Client: The target is a PhnB-like domain-containing protein, with this sequence: MPSLNPYISFKTEAREAMTFYQSVFGGDLDISTFSQFEGMVQDPAEQSLVMHAQLTTPDGFILMGADTPTGMDYAAPAGISVSVSGDDEAQLEGFWNALADGGTVVMPFETPPWGGRFGMLTDKFGIDWMVALNAATPDAA

The starting minibinder is: SSEAERAADRALDAHAKRFMRYVIKKKGYSPRELEKLARKHKEGLRKTSRRNVRRIFRVFIRVSEEKLREMQ

Predicted structure:
Amino acid sequence: MPSLNPYISFKTEAREAMTFYQSVFGGDLDISTFSQFEGMVQDPAEQSLVMHAQLTTPDGFILMGADTPTGMDYAAPAGISVSVSGDDEAQLEGFWNALADGGTVVMPFETPPWGGRFGMLTDKFGIDWMVALNAATPDAA
Amino acid sequence: SSEAERAADRALDAHAKRFMRYVIKKKGYSPRELEKLARKHKEGLRKTSRRNVRRIFRVFIRVSEEKLREMQ
Repeated sequence: MPSLNPYISFKTEAREAMTFYQSVFGGDLDISTFSQFEGMVQDPAEQSLVMHAQLTTPDGFILMGADTPTGMDYAAPAGISVSVSGDDEAQLEGFWNALADGGTVVMPFETPPWGGRFGMLTDKFGIDWMVALNAATPDAA
Repeated sequence: SSEAERAADRALDAHAKRFMRYVIKKKGYSPRELEKLARKHKEGLRKTSRRNVRRIFRVFIRVSEEKLREMQ
């Protein structure tokens, strides 16, 4: 069964961002730095940058990220959002409030006329998120 | 889940491979220099039990060895 996981490139913020996402979603955060790999970055200031970070959440999804050393092409993400959805309103509201801390609300996390809740934000690291509470399944009457 | 872990493994491998290829291209290693780097990565692999670090080392070693074969 295939699966899909976000992998987010940062300039230098991956440790701070992935630690922030751990505080939002919980789980186990594993971080490998360039200092662990001989010869990969030359600048001593870049040794502590993140080669790979991986957050495994209690809900079973995986979020990954890495830094981009000087000399490698980097562009901040554009035209993509990471969407988290589910049926537990209290849990999703917690995700929303935590992700929004220090960020910018693009569309408030509100209930449309057909039910559920949906919101859009850009977090304090410039990553775009959607949070969606699934609409209740109508009764068969 | 094991399926999410396998997908993460593939993403990690692709990321490490892209980075190692970039490093080799940027540095322009001689065969001797690249052999030395691969030996250092093999030493690093033996010294760690961390799953993702070991996986990154294996990719770096494989990319280096593929390049070395191309240079012969």

Consultant: Every structure and binding outcome here is predicted, and none is measured.

Client: With the starting design as the template, is the effect of binder mutation L12F on affinity positive, negative or null?

Consultant: Strongly negative, by prediction. L12, in the binder's first helix, rests against target H52, whereas the variant finds no reliable binding arrangement. A rigid ring may not fit there.

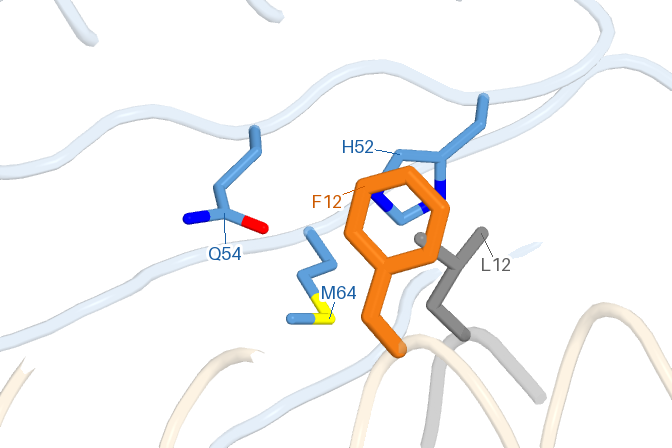
L12F near target H52, Q54 and M64, with the old side chain gray, the new one orange and target residues blue. Here and below, any dashes link polar atoms that lie close in one sampled model; some don't hold up in repeat predictions, and the text doesn't count them.

Client: Would A8P+H15Y+Y22W likely compromise the binder's hold?

Consultant: Yes, the predicted hold weakens. Along the first helix, P8 loses target M64, and Y15 loses the histidine's hydrogen bonds to target Y7 and the M51 backbone. W22 reaches target P69 but gives up bonds to the G71 and M72 backbone. Proline can also distort helices, though no single mutation can be blamed.

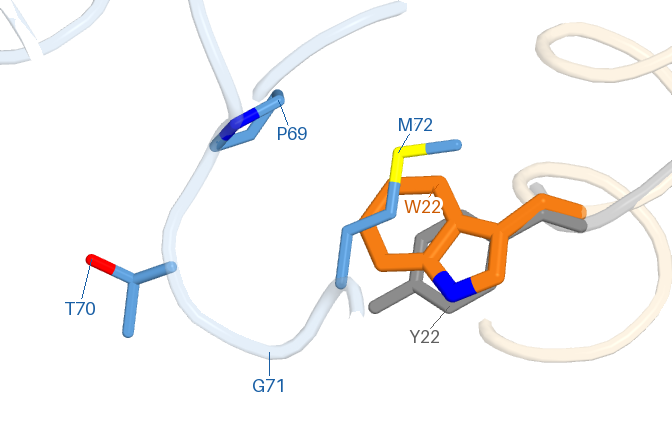
Y22W beside target P69, T70, G71 and M72.

Client: Does I56R+F57I give better affinity than the template?

Consultant: No, far poorer predicted affinity. In the third helix, both original residues touch target F37, and I56 also meets M51. The variant has no dependable placement, perhaps because it puts charge and a smaller side chain into a hydrophobic cluster.

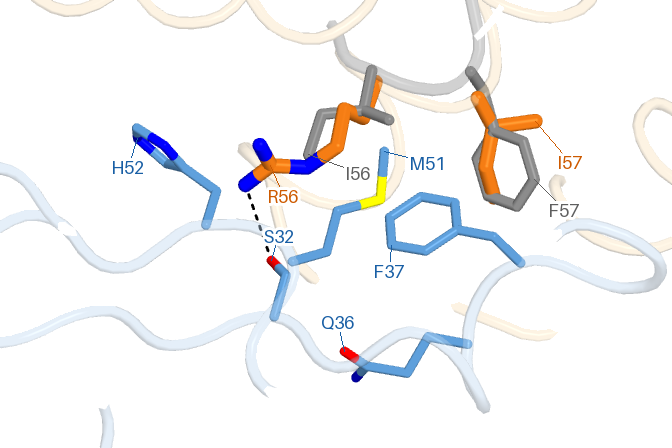
I56R+F57I near target Q36, F37 and M51.

Client: Does M20F+V23L+F57L compromise recognition of the target?

Consultant: Yes, modelled recognition suffers. F20 and L57 keep their target partners, M40 and F37, but L23 only grazes M40. Despite new contacts with target G39, the first helix loses others with M1, I62 and M51, suggesting a poorer seat.

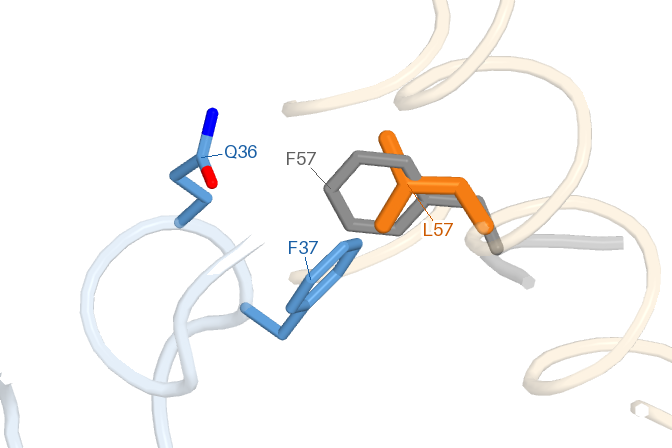
F57L beside target Q36 and F37.

Client: In your opinion, does L37F push affinity up or down?

Consultant: Down, the predictions say. L37, in the second helix, lies against target E38 and M40. The phenylalanine touches G39 instead, and binder H41 also loses M40. Leucine seems to fit this loop better.

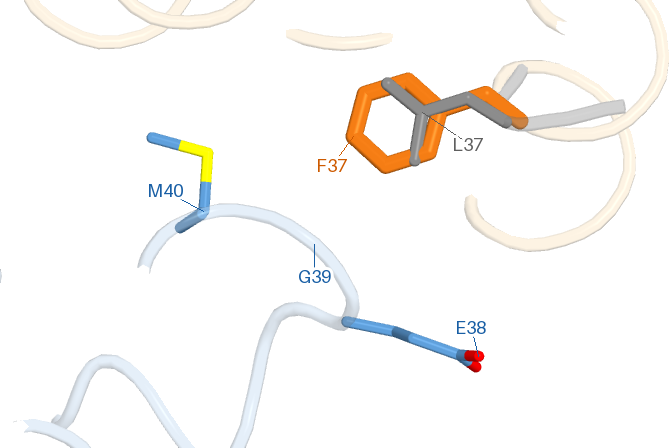
L37F beside target E38, G39 and M40.

Client: What effect does F60L have on affinity?

Consultant: Essentially none is predicted, so the template stays. In the third helix, leucine keeps contact with target F37 and M40 while losing M51. A smaller hydrophobic side chain apparently suffices.

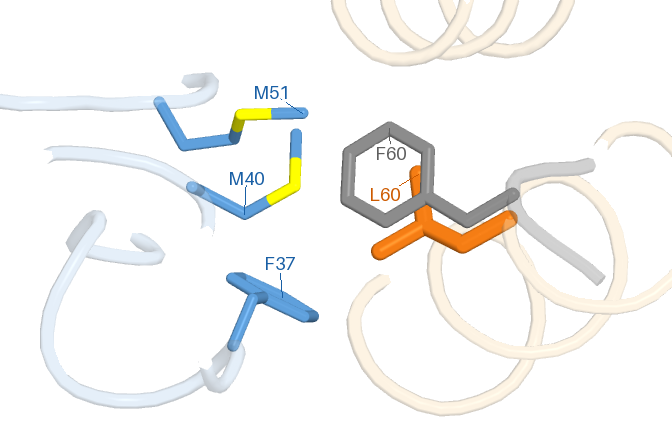
F60L among target F37, M40 and M51.

Client: Would L12I loosen the hold?

Consultant: Unlikely; the predicted hold is about the same, and the template keeps L12. Isoleucine still meets target H52, with only minor contact changes elsewhere. Matching leucine's size and aliphatic character may be what counts.

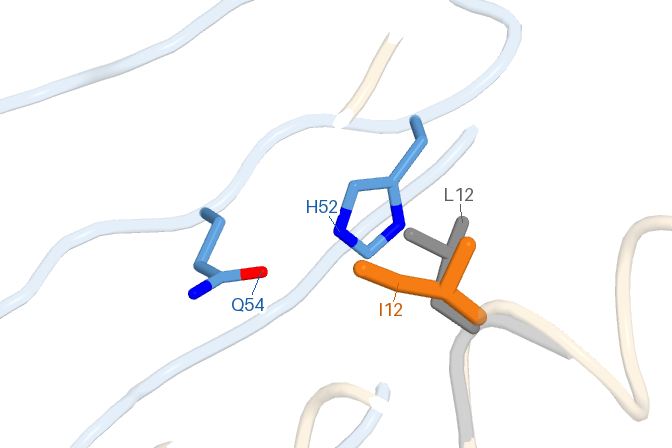
L12I beside target H52 and Q54.

Client: Does L12K+Y22K+N52Q beat the template on affinity?

Consultant: No, computed affinity is poorer. K12 still touches target H52, but K22 retains only M72, losing G71 and the backbone hydrogen bonds. In the third helix, Q52 bonds to target D30 but loses the asparagine's bond to Q54. Any of these could contribute.

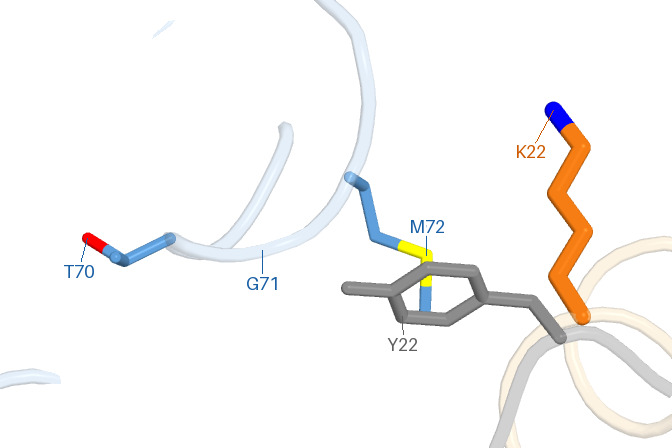
Y22K near target T70, G71 and M72.

Client: Does F19M compromise recognition?

Consultant: No, predicted recognition improves, and this variant becomes the template. From the first helix, methionine touches the same target residues as phenylalanine: F34, M40, M51, P69 and M72. Binder H15 gains contact with M51, and binder R18 with M72. A flexible chain may fill this hydrophobic pocket more comfortably, letting its neighbors settle closer.

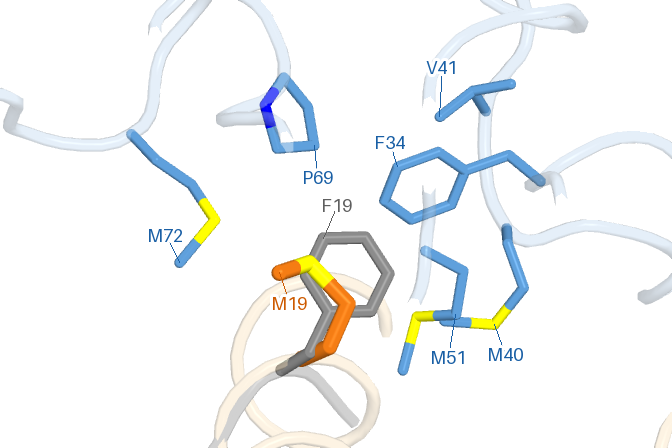
F19M among target F34, M40, M51, P69 and M72.

Client: Which way does A8V+Y22W+K27E push affinity?

Consultant: Up, by prediction, making this the new template. V8 adds target N5 to the alanine's I62 and M64, and the broader W22 ring adds P69 to G71 and M72. E27 touches target Q42 as lysine does, and binder H15 gains a hydrogen bond to target Y7. Fuller packing is a plausible cause, but the credit belongs to the set.

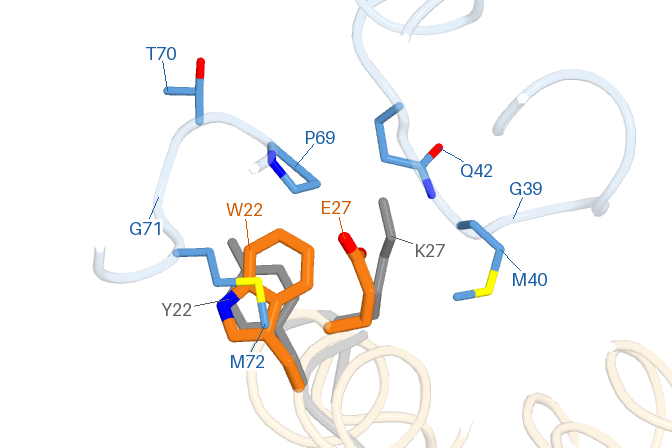
Y22W+K27E near target Q42, P69, G71 and M72.

Client: Is the effect of V8I+M19Y+F57R positive, negative or null?

Consultant: The predicted effect is strongly negative. I8 keeps the valine's partners, but Y19 loses target M40, and binder A4, A11 and H15 also shed contacts. R57 stays against target F37 and adds a salt bridge to E38 and a hydrogen bond to the Q36 backbone. Those gains apparently cannot offset polar groups entering hydrophobic sites, though the mutations' effects are not separated.

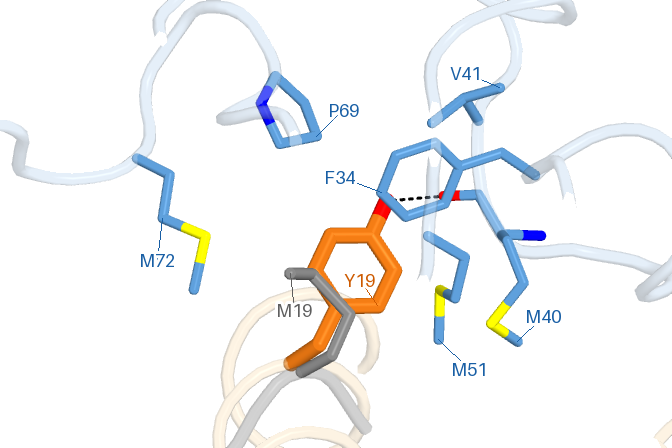
M19Y among target F34, M40, M51, P69 and M72.

Client: Would M20F+A38V weaken the hold?

Consultant: Unlikely; it is predicted to tighten, so the template takes both. F20 trades methionine's contact with target M40 for a brush against G39, and binder position 38, in the second helix, has no lasting target contact either way. Binder Y29 and L37 gain contact with G39, and Y29 bonds to target Q42. The benefit may be indirect, as the mutated residues' own contacts do not explain it.

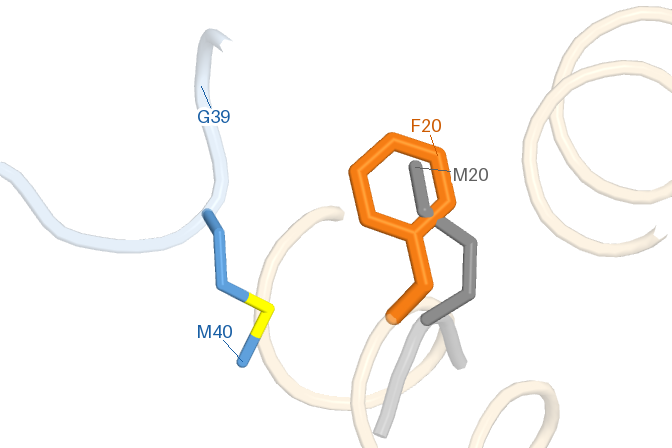
M20F near target G39 and M40.

Client: Does L12H give better affinity than the template?

Consultant: No, far poorer in the model. Histidine still touches target H52, but binder H15 loses its hydrogen bonds to target Y7 and the M51 backbone, and binder A4 leaves I62. As with phenylalanine, a ring here may unseat the helix.

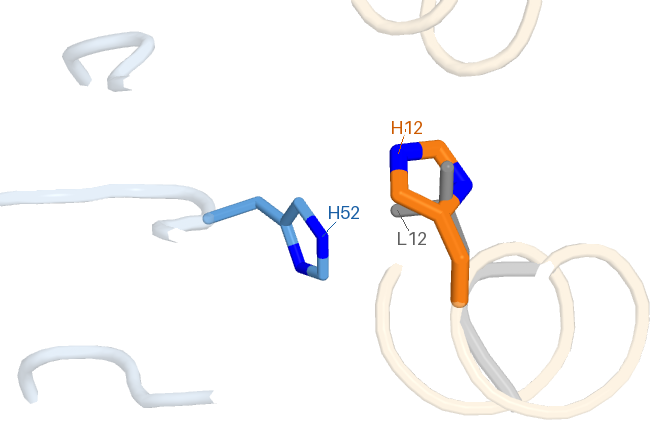
L12H beside target H52.

Client: Does V53P compromise recognition?

Consultant: No, predicted recognition is about unchanged, and the template keeps V53. Valine leans on target F37, while proline only skims D30, S32, Q36 and F37, and binder N52 loses its bond to D30. Proline may be tolerated because it sits near the start of the third helix.

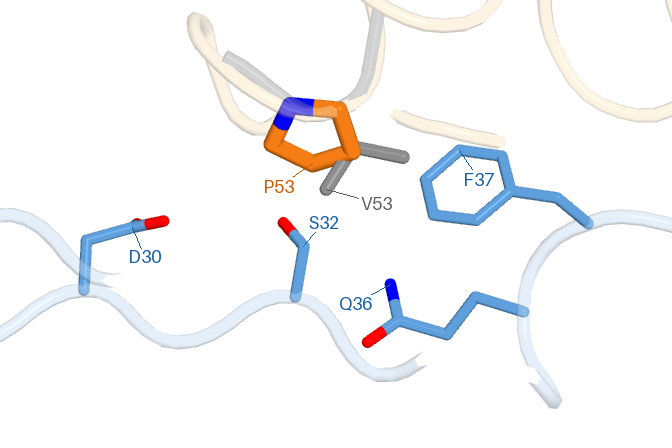
V53P near target D30, S32, Q36 and F37.

Client: What is your view on E27Q: affinity up or down?

Consultant: Neither, by prediction, so E27 stays. Both side chains touch target Q42, suggesting that the negative charge matters little.

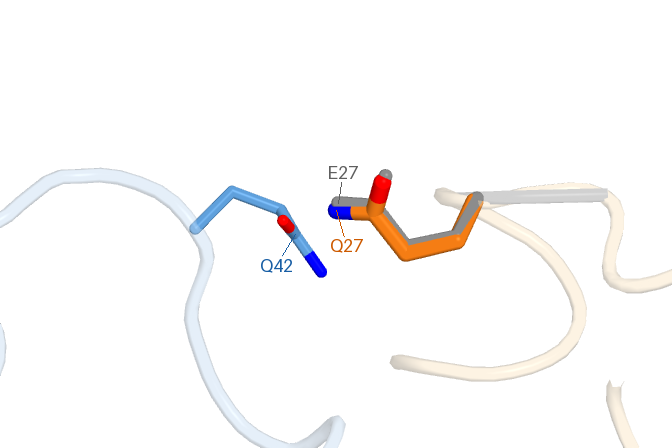
E27Q beside target Q42.

Client: How does W22Y affect affinity?

Consultant: Negatively, in the prediction. Tyrosine keeps target P69 and M72 and bonds to the T70 and M72 backbone, but loses G71, while binder M19 loses target F34 and M40. This isolates position 22, where tryptophan's broad face seems worth more than added hydrogen bonds.

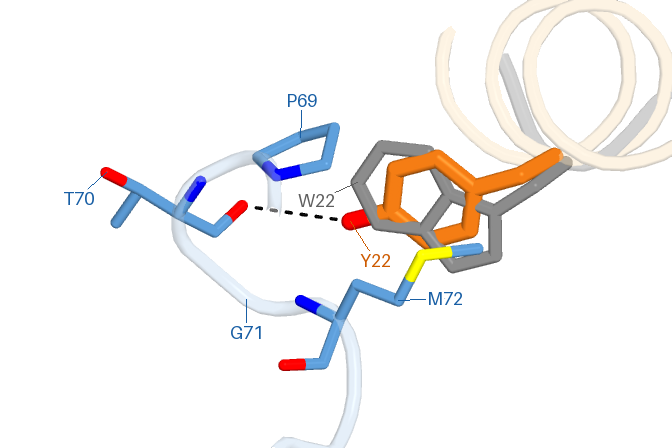
W22Y beside target P69, T70, G71 and M72.

Client: Would V8Y+A11Q+I56Y compromise the hold?

Consultant: Yes, severely, as modelled; no credible bound arrangement emerges. In the template, V8 nestles against target N5, I62 and M64, A11 skims M64, and I56 meets F37 and M51. All three replacements are larger and more polar, so crowding is plausible, though its source is unclear.

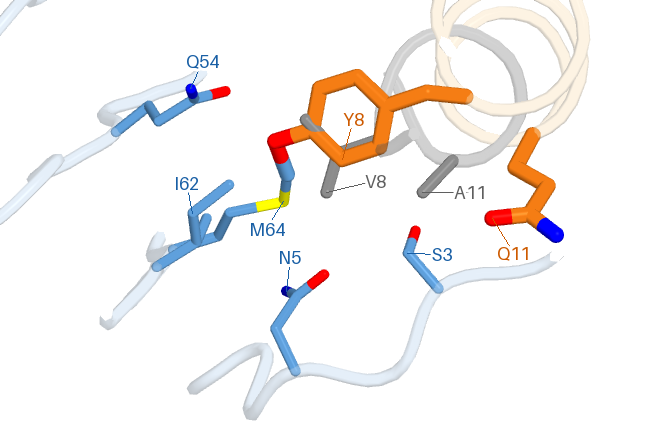
V8Y+A11Q near target N5, I62 and M64.

Client: Does V8A+Y29L improve on the template's affinity?

Consultant: No, predicted affinity is poorer. A8 keeps target I62 but loses N5 and M64. In the binder's loop, L29 loses the tyrosine's packing against target G39 and its hydrogen bonds to Q42 and the G39 backbone. Either loss could matter.

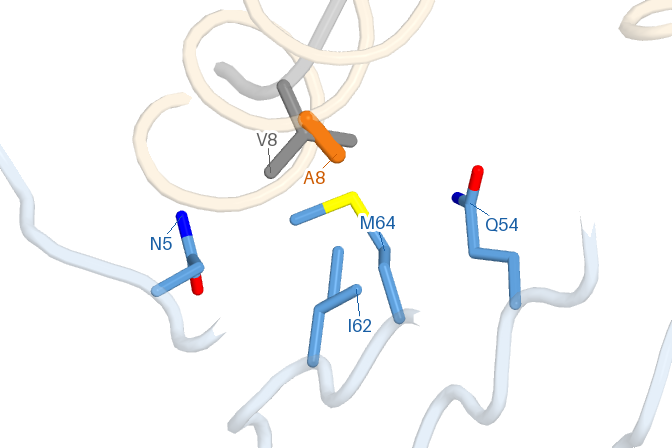
V8A near target N5, I62 and M64.

Client: Which design is best overall?

Consultant: The current template, carrying A8V+F19M+M20F+Y22W+K27E+A38V. It is predicted to bind far better than the starting design, with a confidently modelled interface.

Its sequence is: SSEAERAVDRALDAHAKRMFRWVIKKEGYSPRELEKLVRKHKEGLRKTSRRNVRRIFRVFIRVSEEKLREMQ

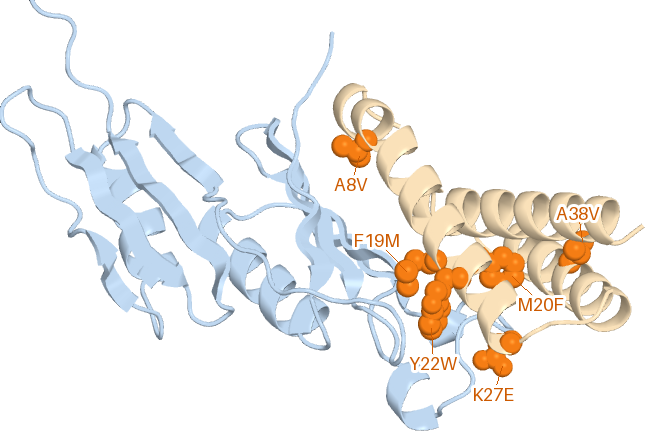
The final complex, with the target pale blue, the binder pale orange and side chains that differ from the start as orange spheres.

Client: What does this target want from a binder?

Consultant: The predictions favor a closely fitted, largely hydrophobic first helix. That means leucine or isoleucine at binder position 12 against target H52, methionine at 19 in the pocket around F34, M40 and M51, and tryptophan at 22 over P69, G71 and M72. V8, against target I62 and M64, and the F20 and V38 pair are supported only in combinations.

The favored design also keeps polar anchors: binder H15 to target Y7 and the M51 backbone, binder Y29 to G39 and Q42, and binder R50 and N52 to D30. Binder L37 lines the target loop at E38 and G39, while hydrophobic I56, F57 and F60 surround target F37. There is latitude for glutamine at 27, proline at 53 and leucine at 60.

The predictions argue most clearly against rings at 12 and phenylalanine at 37. With less certainty, since these come in combinations, they disfavor proline or tyrosine at 8, tyrosine at 19, and charged or bulky polar side chains at 56 and 57.